Q: The starting design is an 87-residue minibinder against Stage V sporulation protein G from Fibrobacter.

Target: MNYMTMKKAELVAKINELESSINNGNKAAAFDCLSVTNVQVFPFKEGPSIGHMKGLAVVVLNDQMMIRGLRIMDGENGLYVGYPNDPFYKGEDFRCICNPITRLLREHIETCVLEKYQAAIAA

Starting design: SRKEDERRNRQLIIETSKILIEAPTMEGWEVIAEFARNEAIEAYKKTGDENAAQFAQDLQNLLTSGDSLEEKKAVVRKLLAEAKAAQ

The two are predicted to dock like this:
């Protein structure tokens, strides 16, 4: 589009069209709030033998992003979700490849995963 | 100690192999194999145990193969038997 040759009315109309397109993109942007839209769990059938791990999980956020290798852990205060480590990180401390950085998202993912896990082992 | 590290790493190989053999779907098998491969890499980094490195390589080869789930499990059954024989 060459805006340098447009009349004022045509330019205003184009600006309004672009603003509407931006607003539609924002309205359609599922990135504003991350939400679990699918969970798969893979319970281990044998007892805990790998760091108190009961199984693994996969979550999908906003039908758009998949995180594999979540760990269903049996800690002192009950079950919780651990996040996948970076196998190529060379530091001495633990580093996750990915993890929620807000409490609200961490708790949301944990709730969804653990509910699915409990349903799976009850069947 | 070196003996303790090797024993711990062998147990990791045994336990993750058992879980892989029982996985009911290719999706589940792959998620478990990626986990086990990463744990074996960490074990190698911490201990220098070449058995952990070999296990990680074997899992990576299986992850990138076009083999069926049952073919992959057959390979893991062999890996499990080898690890048990080394006990």
């Amino acid at each position: 589009m060459n805006y340098m040759t447009m009349k004022k009315a045509e330019l205003v109309a184009k600006i309004n069209e672009l603003e509407s397109s931006i607003n539609n993109g924002n309205k359609a942007a599922a990135f504003d709030c991350l939400s679990v839209t699918n969970v798969q769990v893979f319970p281990f059938k044998e007892g805990p033998s790998i760091g108190h791990m009961k199984g693994l999980a996969v979550v999908v956020l906003n039908d758009q992003m998949m995180i594999r290798g979540l760990r269903i852990m049996d800690g002192e205060n009950g079950l919780y979700v651990g996040y996948p480590n970076d196998p190529f990180y060379k530091g001495e401390d633990f580093r996750c490849i990915c993890n929620p950085i807000t409490r609200l998202l961490r708790e949301h993912i944990e709730t969804c995963v653990l509910e699915k896990y409990q349903a799976a082992i009850a069947a | 100690s070196r003996k303790e590290d090797e024993r711990r790493n062998r147990q990791l190989i045994i336990e993750t192999s058992k879980i892989l053999i029982e996985a009911p779907t290719m999706e589940g098998w792959e998620v478990i194999a990626e986990f086990a491969r990463n744990e074996a890499i960490e074990a190698y980094k911490k201990t220098g145990d070449e058995n952990a490195a070999q296990f990680a390589q074997d899992l990576q080869n299986l992850l990138t193969s076009g083999d069926s789930l049952e073919e992959k499990k057959a390979v893991v059954r062999k890996l499990l038997a080898e690890a048990k024989a080394a006990q």

How does it sit on the target?

A: These structures and outcomes are all computed, with no binder ever made or assayed. The binder's first helix rests Glu15, Thr16 and Ile19 against a target loop around Ile50. Its second helix lays Val31, Ile32 and Phe35 across the target's strands near Leu56, while Glu34 and Glu39 form salt bridges with target Arg68 and Arg71, respectively. The far end of that helix meets the target loop containing Pro87. Each variant is compared with the parent sequence, meaning the best design so far.

Q: What does Glu15Arg do to the binder?

A: It ranks worse. Glu15 lies against target Ser49 and Ile50, and with arginine there is no reliable pose. The longer side chain or reversed charge may suit that loop poorly.

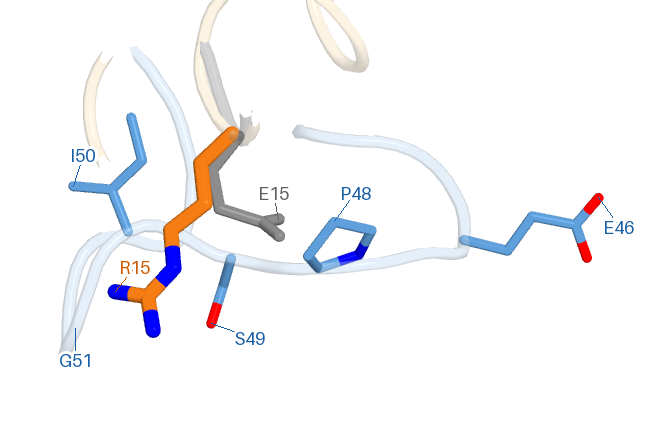
Glu15Arg near target Ser49 and Ile50, with the old side chain gray, the new one orange and target residues blue. These views use one predicted model apiece and draw its polar contacts as dashes; a bond that most other predictions lack is treated as absent in the text.

Q: And Val31Thr?

A: That is expected to hurt. Val31 nestles against target Phe42 and Leu56, whereas the variant cannot be placed with confidence. Threonine has nearly the same shape, so the likely problem is a hydroxyl on a nonpolar patch.

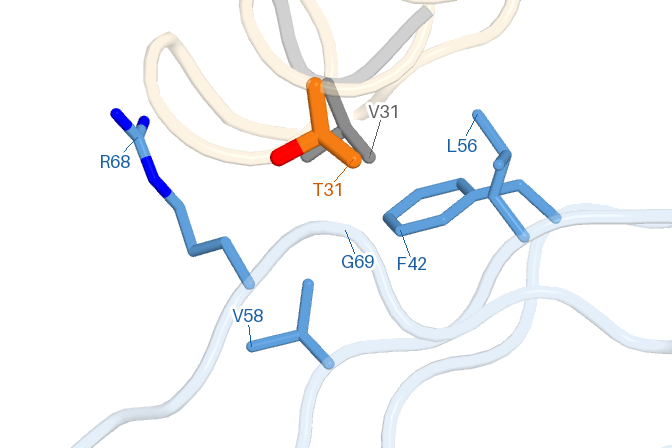
Val31Thr beside target Phe42, Leu56 and Val58.

Q: How about Glu15Asp?

A: It ranks about the same, so the parent sequence stays. The shorter acid leaves target Ser49 and only grazes Ile50, while binder Lys45 gains a hydrogen bond to the backbone of target Pro87. Close contact at position 15 seems dispensable here.

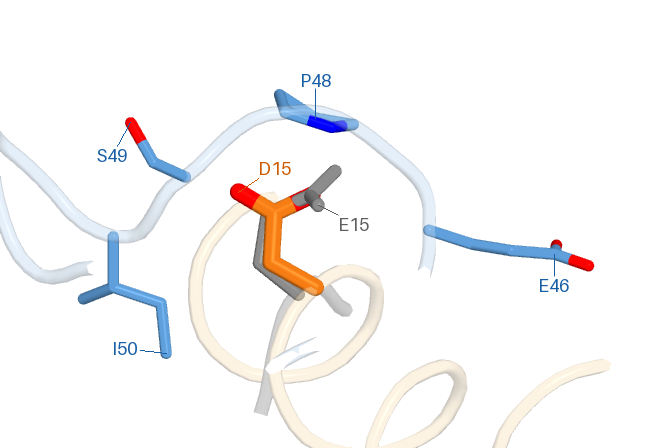
Glu15Asp beside target Pro48, Ser49 and Ile50.

Q: What happens with Ile19Lys + Glu30Asp?

A: The pair ranks worse. In the parent sequence, Ile19 sits against target Phe44 and Ile50, and Glu30 just reaches target Arg68. The variant's placement is uncertain. A charge among hydrophobic residues is a plausible cause, but the two substitutions are not separated.

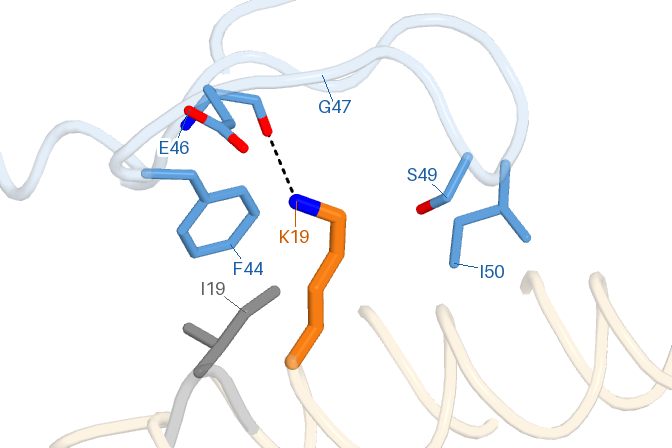
Ile19Lys with target Phe44 and Ile50.

Q: Where does Glu22Arg rank?

A: Worse than the parent sequence. Binder Glu22 brushes target Lys45, so arginine might turn a weak attraction into repulsion, though there is no dependable pose to check that against.

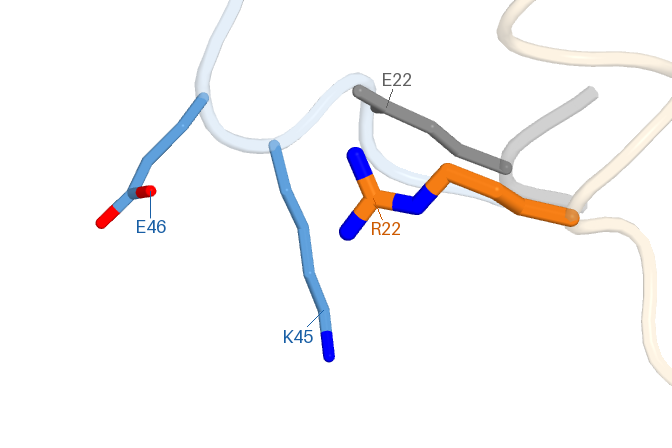
Glu22Arg next to target Lys45 and Glu46.

Q: What about Glu42His?

A: It ranks far better and becomes the parent sequence. Glu42, on the second helix, only skims target Asn85, Asp86 and Pro87. Histidine settles against Pro87 and hydrogen-bonds to its backbone. Its ring offers a flat surface and a hydrogen-bond donor, both missing from glutamate, which probably explains the gain.

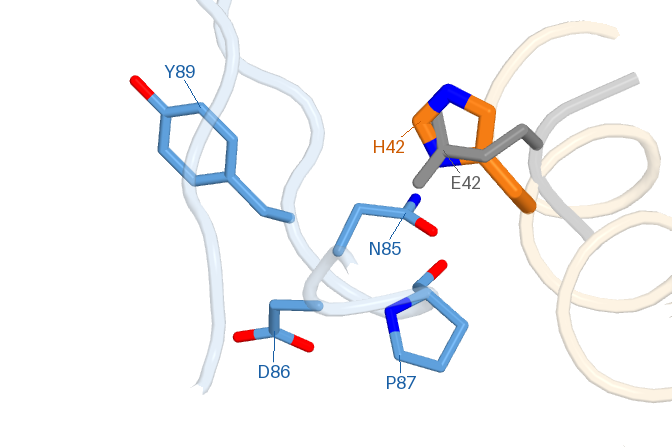
Glu42His beside target Asn85, Asp86, Pro87 and Tyr89.

Q: How does Glu30Asp + Glu39Met compare?

A: It is expected to hurt badly. No trustworthy pose emerges, but methionine cannot keep the salt bridge from Glu39 to target Arg71. That seems more consequential than shortening Glu30, which hardly reaches target Arg68, although the result belongs to both.

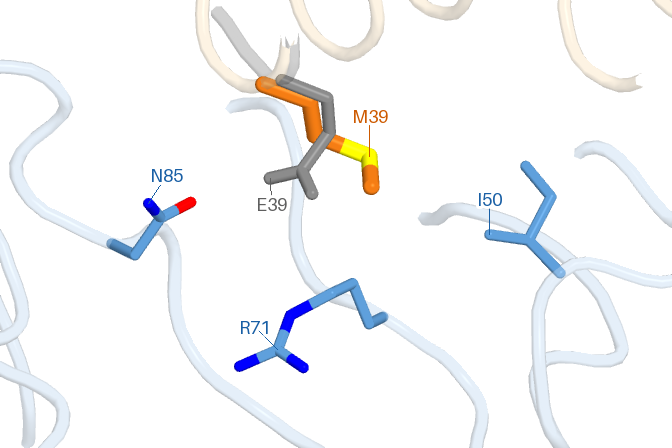
Glu39Met with target Ile50, Arg71 and Asn85.

Q: And Val31Asp + Ile41Val?

A: This variant ranks far worse. Binder Val31 normally covers target Phe42 and Leu56, and binder Ile41 leans on target Pro87 and Phe88. With the new pose unresolved, burying a charge at 31 and trimming a nonpolar contact at 41 are both possible costs.

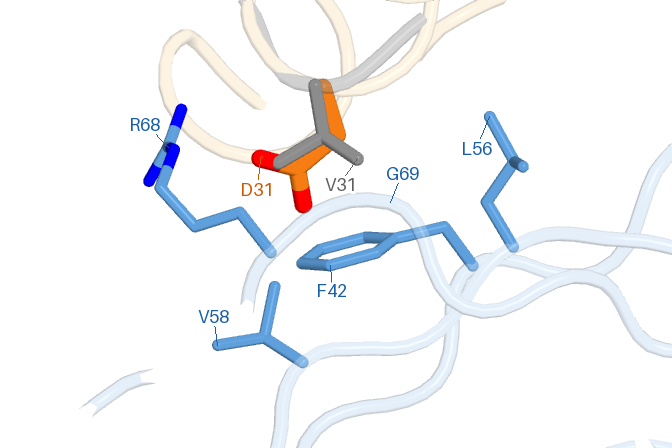
Val31Asp, overlaid on the parent sequence's pose, near target Phe42, Leu56 and Val58.

Q: What does Lys45Val do?

A: It is expected to help greatly, and it is carried forward. Both side chains contact target Phe88 and Lys90, but valine may suit the aromatic ring better while removing a positive charge beside the target's lysine. Binder His42 also gains a hydrogen bond to the backbone of target Tyr89.

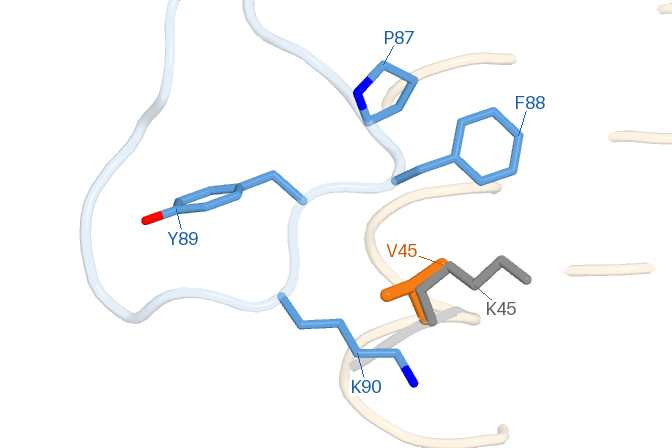
Lys45Val beside target Phe88, Tyr89 and Lys90.

Q: What about Glu15Asp + Arg77Glu?

A: It ranks better, and both substitutions join the parent sequence. Glu15, which by now hydrogen-bonds to the backbone of target Ile50, gives way to an aspartate resting against that residue. Position 77, on the binder's fourth helix, has no lasting target contact either way. The contacts do not explain the gain, and the neutral result for Glu15Asp alone comes from a different parent sequence, so the credit stays unassigned.

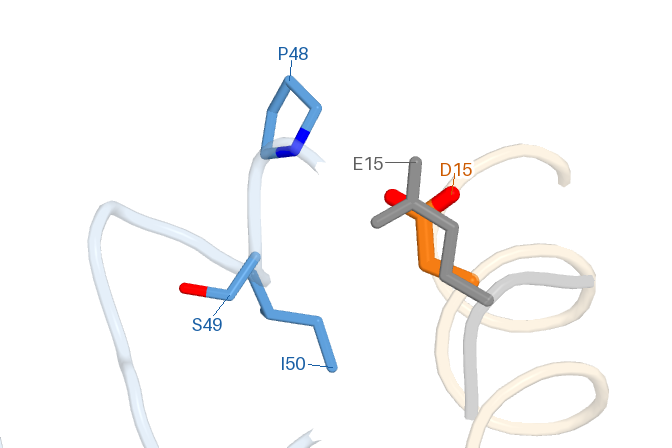
Glu15Asp near target Pro48, Ser49 and Ile50.

Q: How does Gly28Leu fare?

A: It ranks far worse. Glycine, on the second helix, scarcely meets target Phe42, while leucine presses against Gln40 and Phe42. Meanwhile binder Ile19 shifts from target Ile50 to Pro48, and binder Ile32 loses target Phe44. The added bulk appears to push the helices out of position.

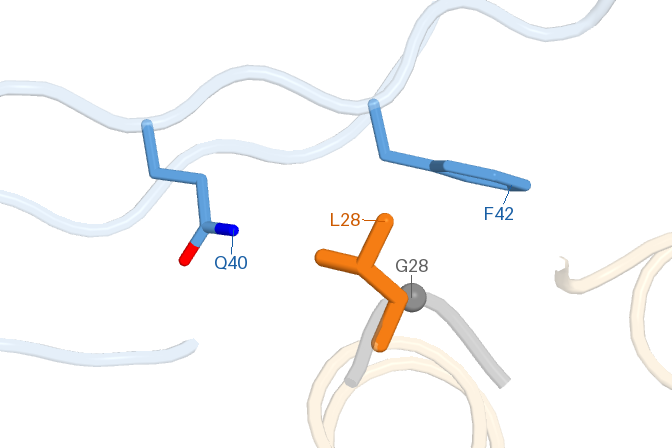
Gly28Leu with target Gln40 and Phe42.

Q: And Val31Tyr + Val45Met?

A: Together they are expected to hurt a great deal. Tyrosine keeps target Phe42 and Val58 but trades Leu56 for Arg68, while methionine retains target Phe88 and Lys90. Binder Glu27 gains a hydrogen bond to target Gln40, yet binder Thr16 and Ile32 lose target Ile50 and Phe44, respectively. The ring may be too large for its site, though methionine could contribute.

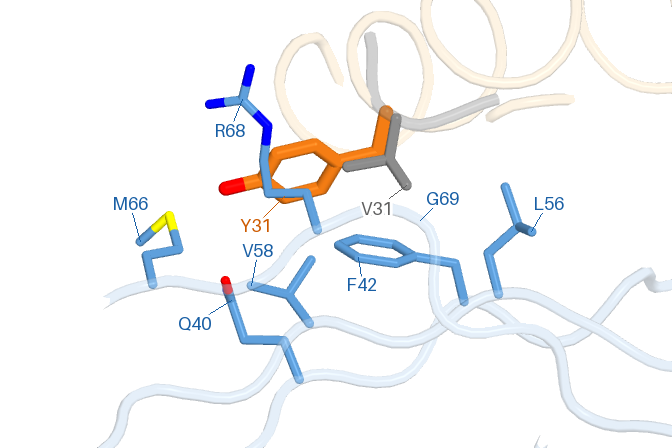
Val31Tyr among target Phe42, Leu56, Val58 and Arg68.

Q: What comes of Asn38Trp?

A: It ranks far worse. Like asparagine, tryptophan contacts target Pro87, and it adds Ile97 and a hydrogen bond to the Asn85 backbone. Binder Glu27 picks up target Gln40 and Phe42, and binder His42 hydrogen-bonds to target Asn85. These gains leave the drop unexplained, a reminder that more contact need not mean stronger predicted binding.

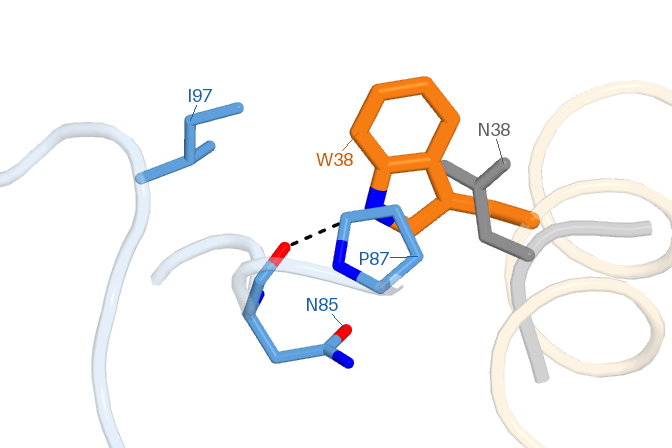
Asn38Trp with target Asn85, Pro87 and Ile97.

Q: How about Asn38Tyr + Glu39Ser?

A: This also ranks far worse. Tyrosine makes only glancing contact with target Pro87, and serine gives up the salt bridge to target Arg71. Binder Asp15 loses target Ile50, although binder Glu27 gains target Gln40 and Phe42. Bulk at 38 and the missing charge at 39 could each matter.

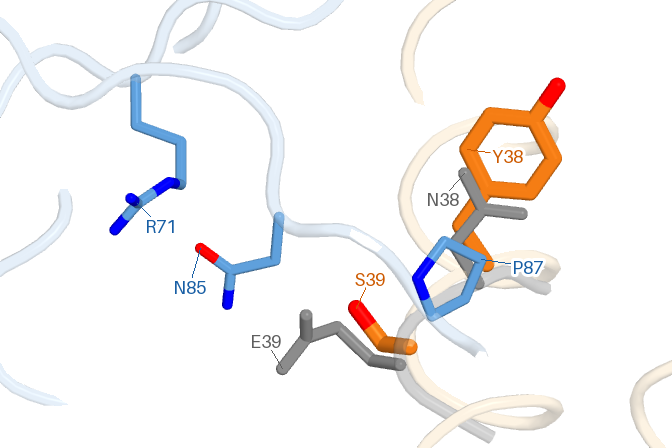
Asn38Tyr + Glu39Ser near target Arg71, Asn85 and Pro87.

Q: What is the effect of Asp15Trp + Glu34Gln?

A: It is expected to hurt. Tryptophan spreads beyond target Ile50 to Phe44, Pro48 and Met53, but binder Thr16 and Ile19 lose their hold on Ile50. Glutamine reduces the salt bridge with target Arg68 to a faint touch. New hydrogen bonds from binder Glu27 and Asn38 to target Gln40 and Asn85 apparently do not compensate, and either substitution may be responsible.

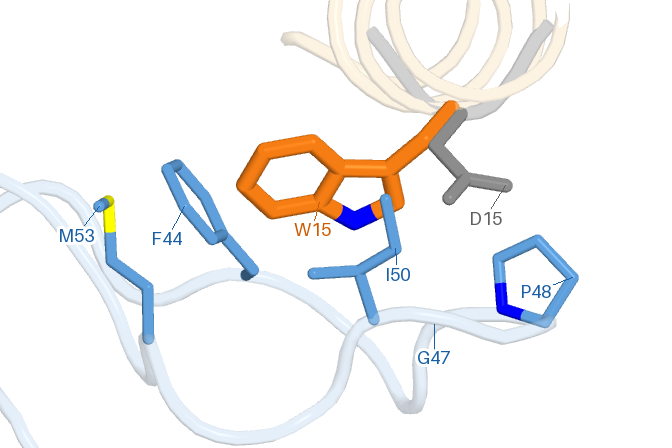
Asp15Trp among target Phe44, Pro48, Ile50 and Met53.

Q: And Glu39Lys?

A: It ranks worse. The salt bridge to target Arg71 disappears, and lysine finds no stable partner. As a lone substitution, it gives the most direct evidence that an acid is preferred opposite this arginine.

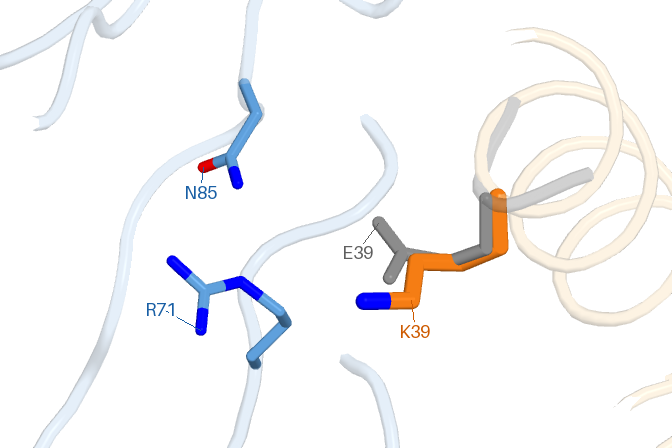
Glu39Lys beside target Arg71 and Asn85.

Q: Where does Glu27Arg + Glu39Phe land?

A: It ranks far worse. In the parent sequence, Glu27 lightly touches target Phe42 and Glu39 pairs with target Arg71. The variant has no convincing pose. Losing the acid at 39 fits the other results there, but the arginine's share is unknown.

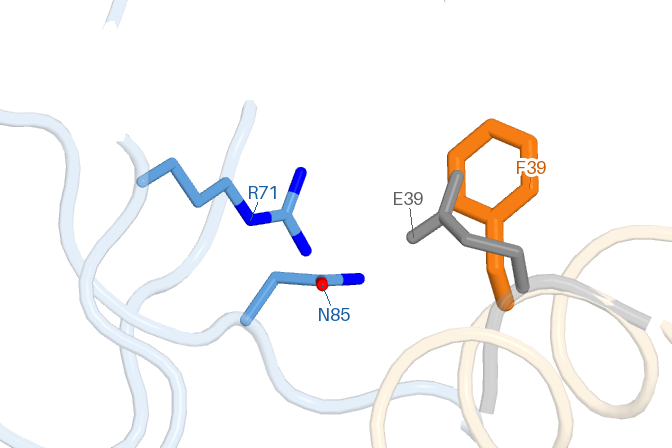
Glu39Phe, overlaid on the parent sequence's pose, near target Arg71 and Asn85.

Q: What about Glu30Asp + His42Arg?

A: The ranking is essentially unchanged, and the parent sequence is kept. Either acid at 30 only brushes target Arg68. Arginine stays against target Pro87 and exchanges the hydrogen bond to the Tyr89 backbone for contact with Phe94, perhaps an even trade.

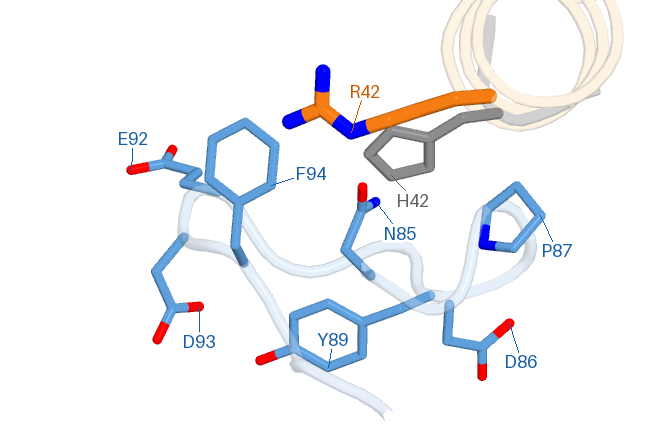
His42Arg with target Pro87, Tyr89 and Phe94.

Q: Which design is best overall?

A: The one carrying Glu15Asp + Glu42His + Lys45Val + Arg77Glu. It ranks far better than the start, and its interface is predicted with confidence.

Its sequence: SRKEDERRNRQLIIDTSKILIEAPTMEGWEVIAEFARNEAIHAYVKTGDENAAQFAQDLQNLLTSGDSLEEKKAVVEKLLAEAKAAQ

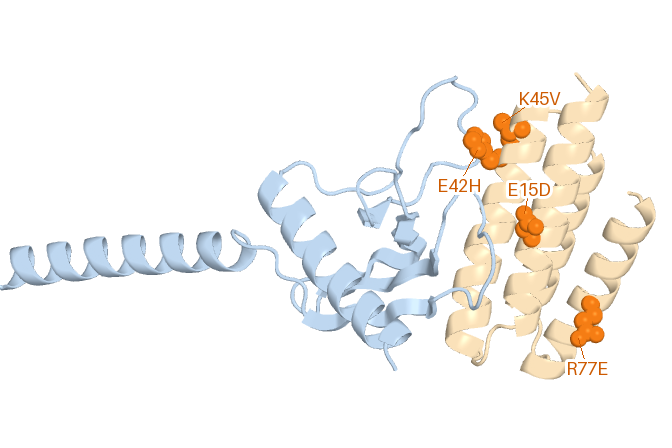
The whole final complex, with the target pale blue, the binder pale orange and side chains that differ from the start as orange spheres.

Q: What does this target want from a binder?

A: The predictions favor a hydrophobic center flanked by acids. Binder Val31, Ile32 and Phe35 cover the target strands around Leu56, while Thr16 and the nonpolar Ile19 hold target Ile50, with an acid alongside at 15. Binder Glu34 and Glu39 pair with target Arg68 and Arg71, the evidence being firmer for Glu39.

The largest predicted gains come opposite the target loop from Pro87 to Lys90. Alongside binder Asn38 and Ile41, it favors a compact, nonpolar valine at 45 and, at 42, a side chain that lies against the proline: histidine, or apparently arginine.

The predictions argue against polar residues at binder position 31, bulk at 28 or 38, arginine at 15 or 22, and removing the acid at 39. From paired substitutions only, they also disfavor a charge at 19 and a large ring at 15 or 31.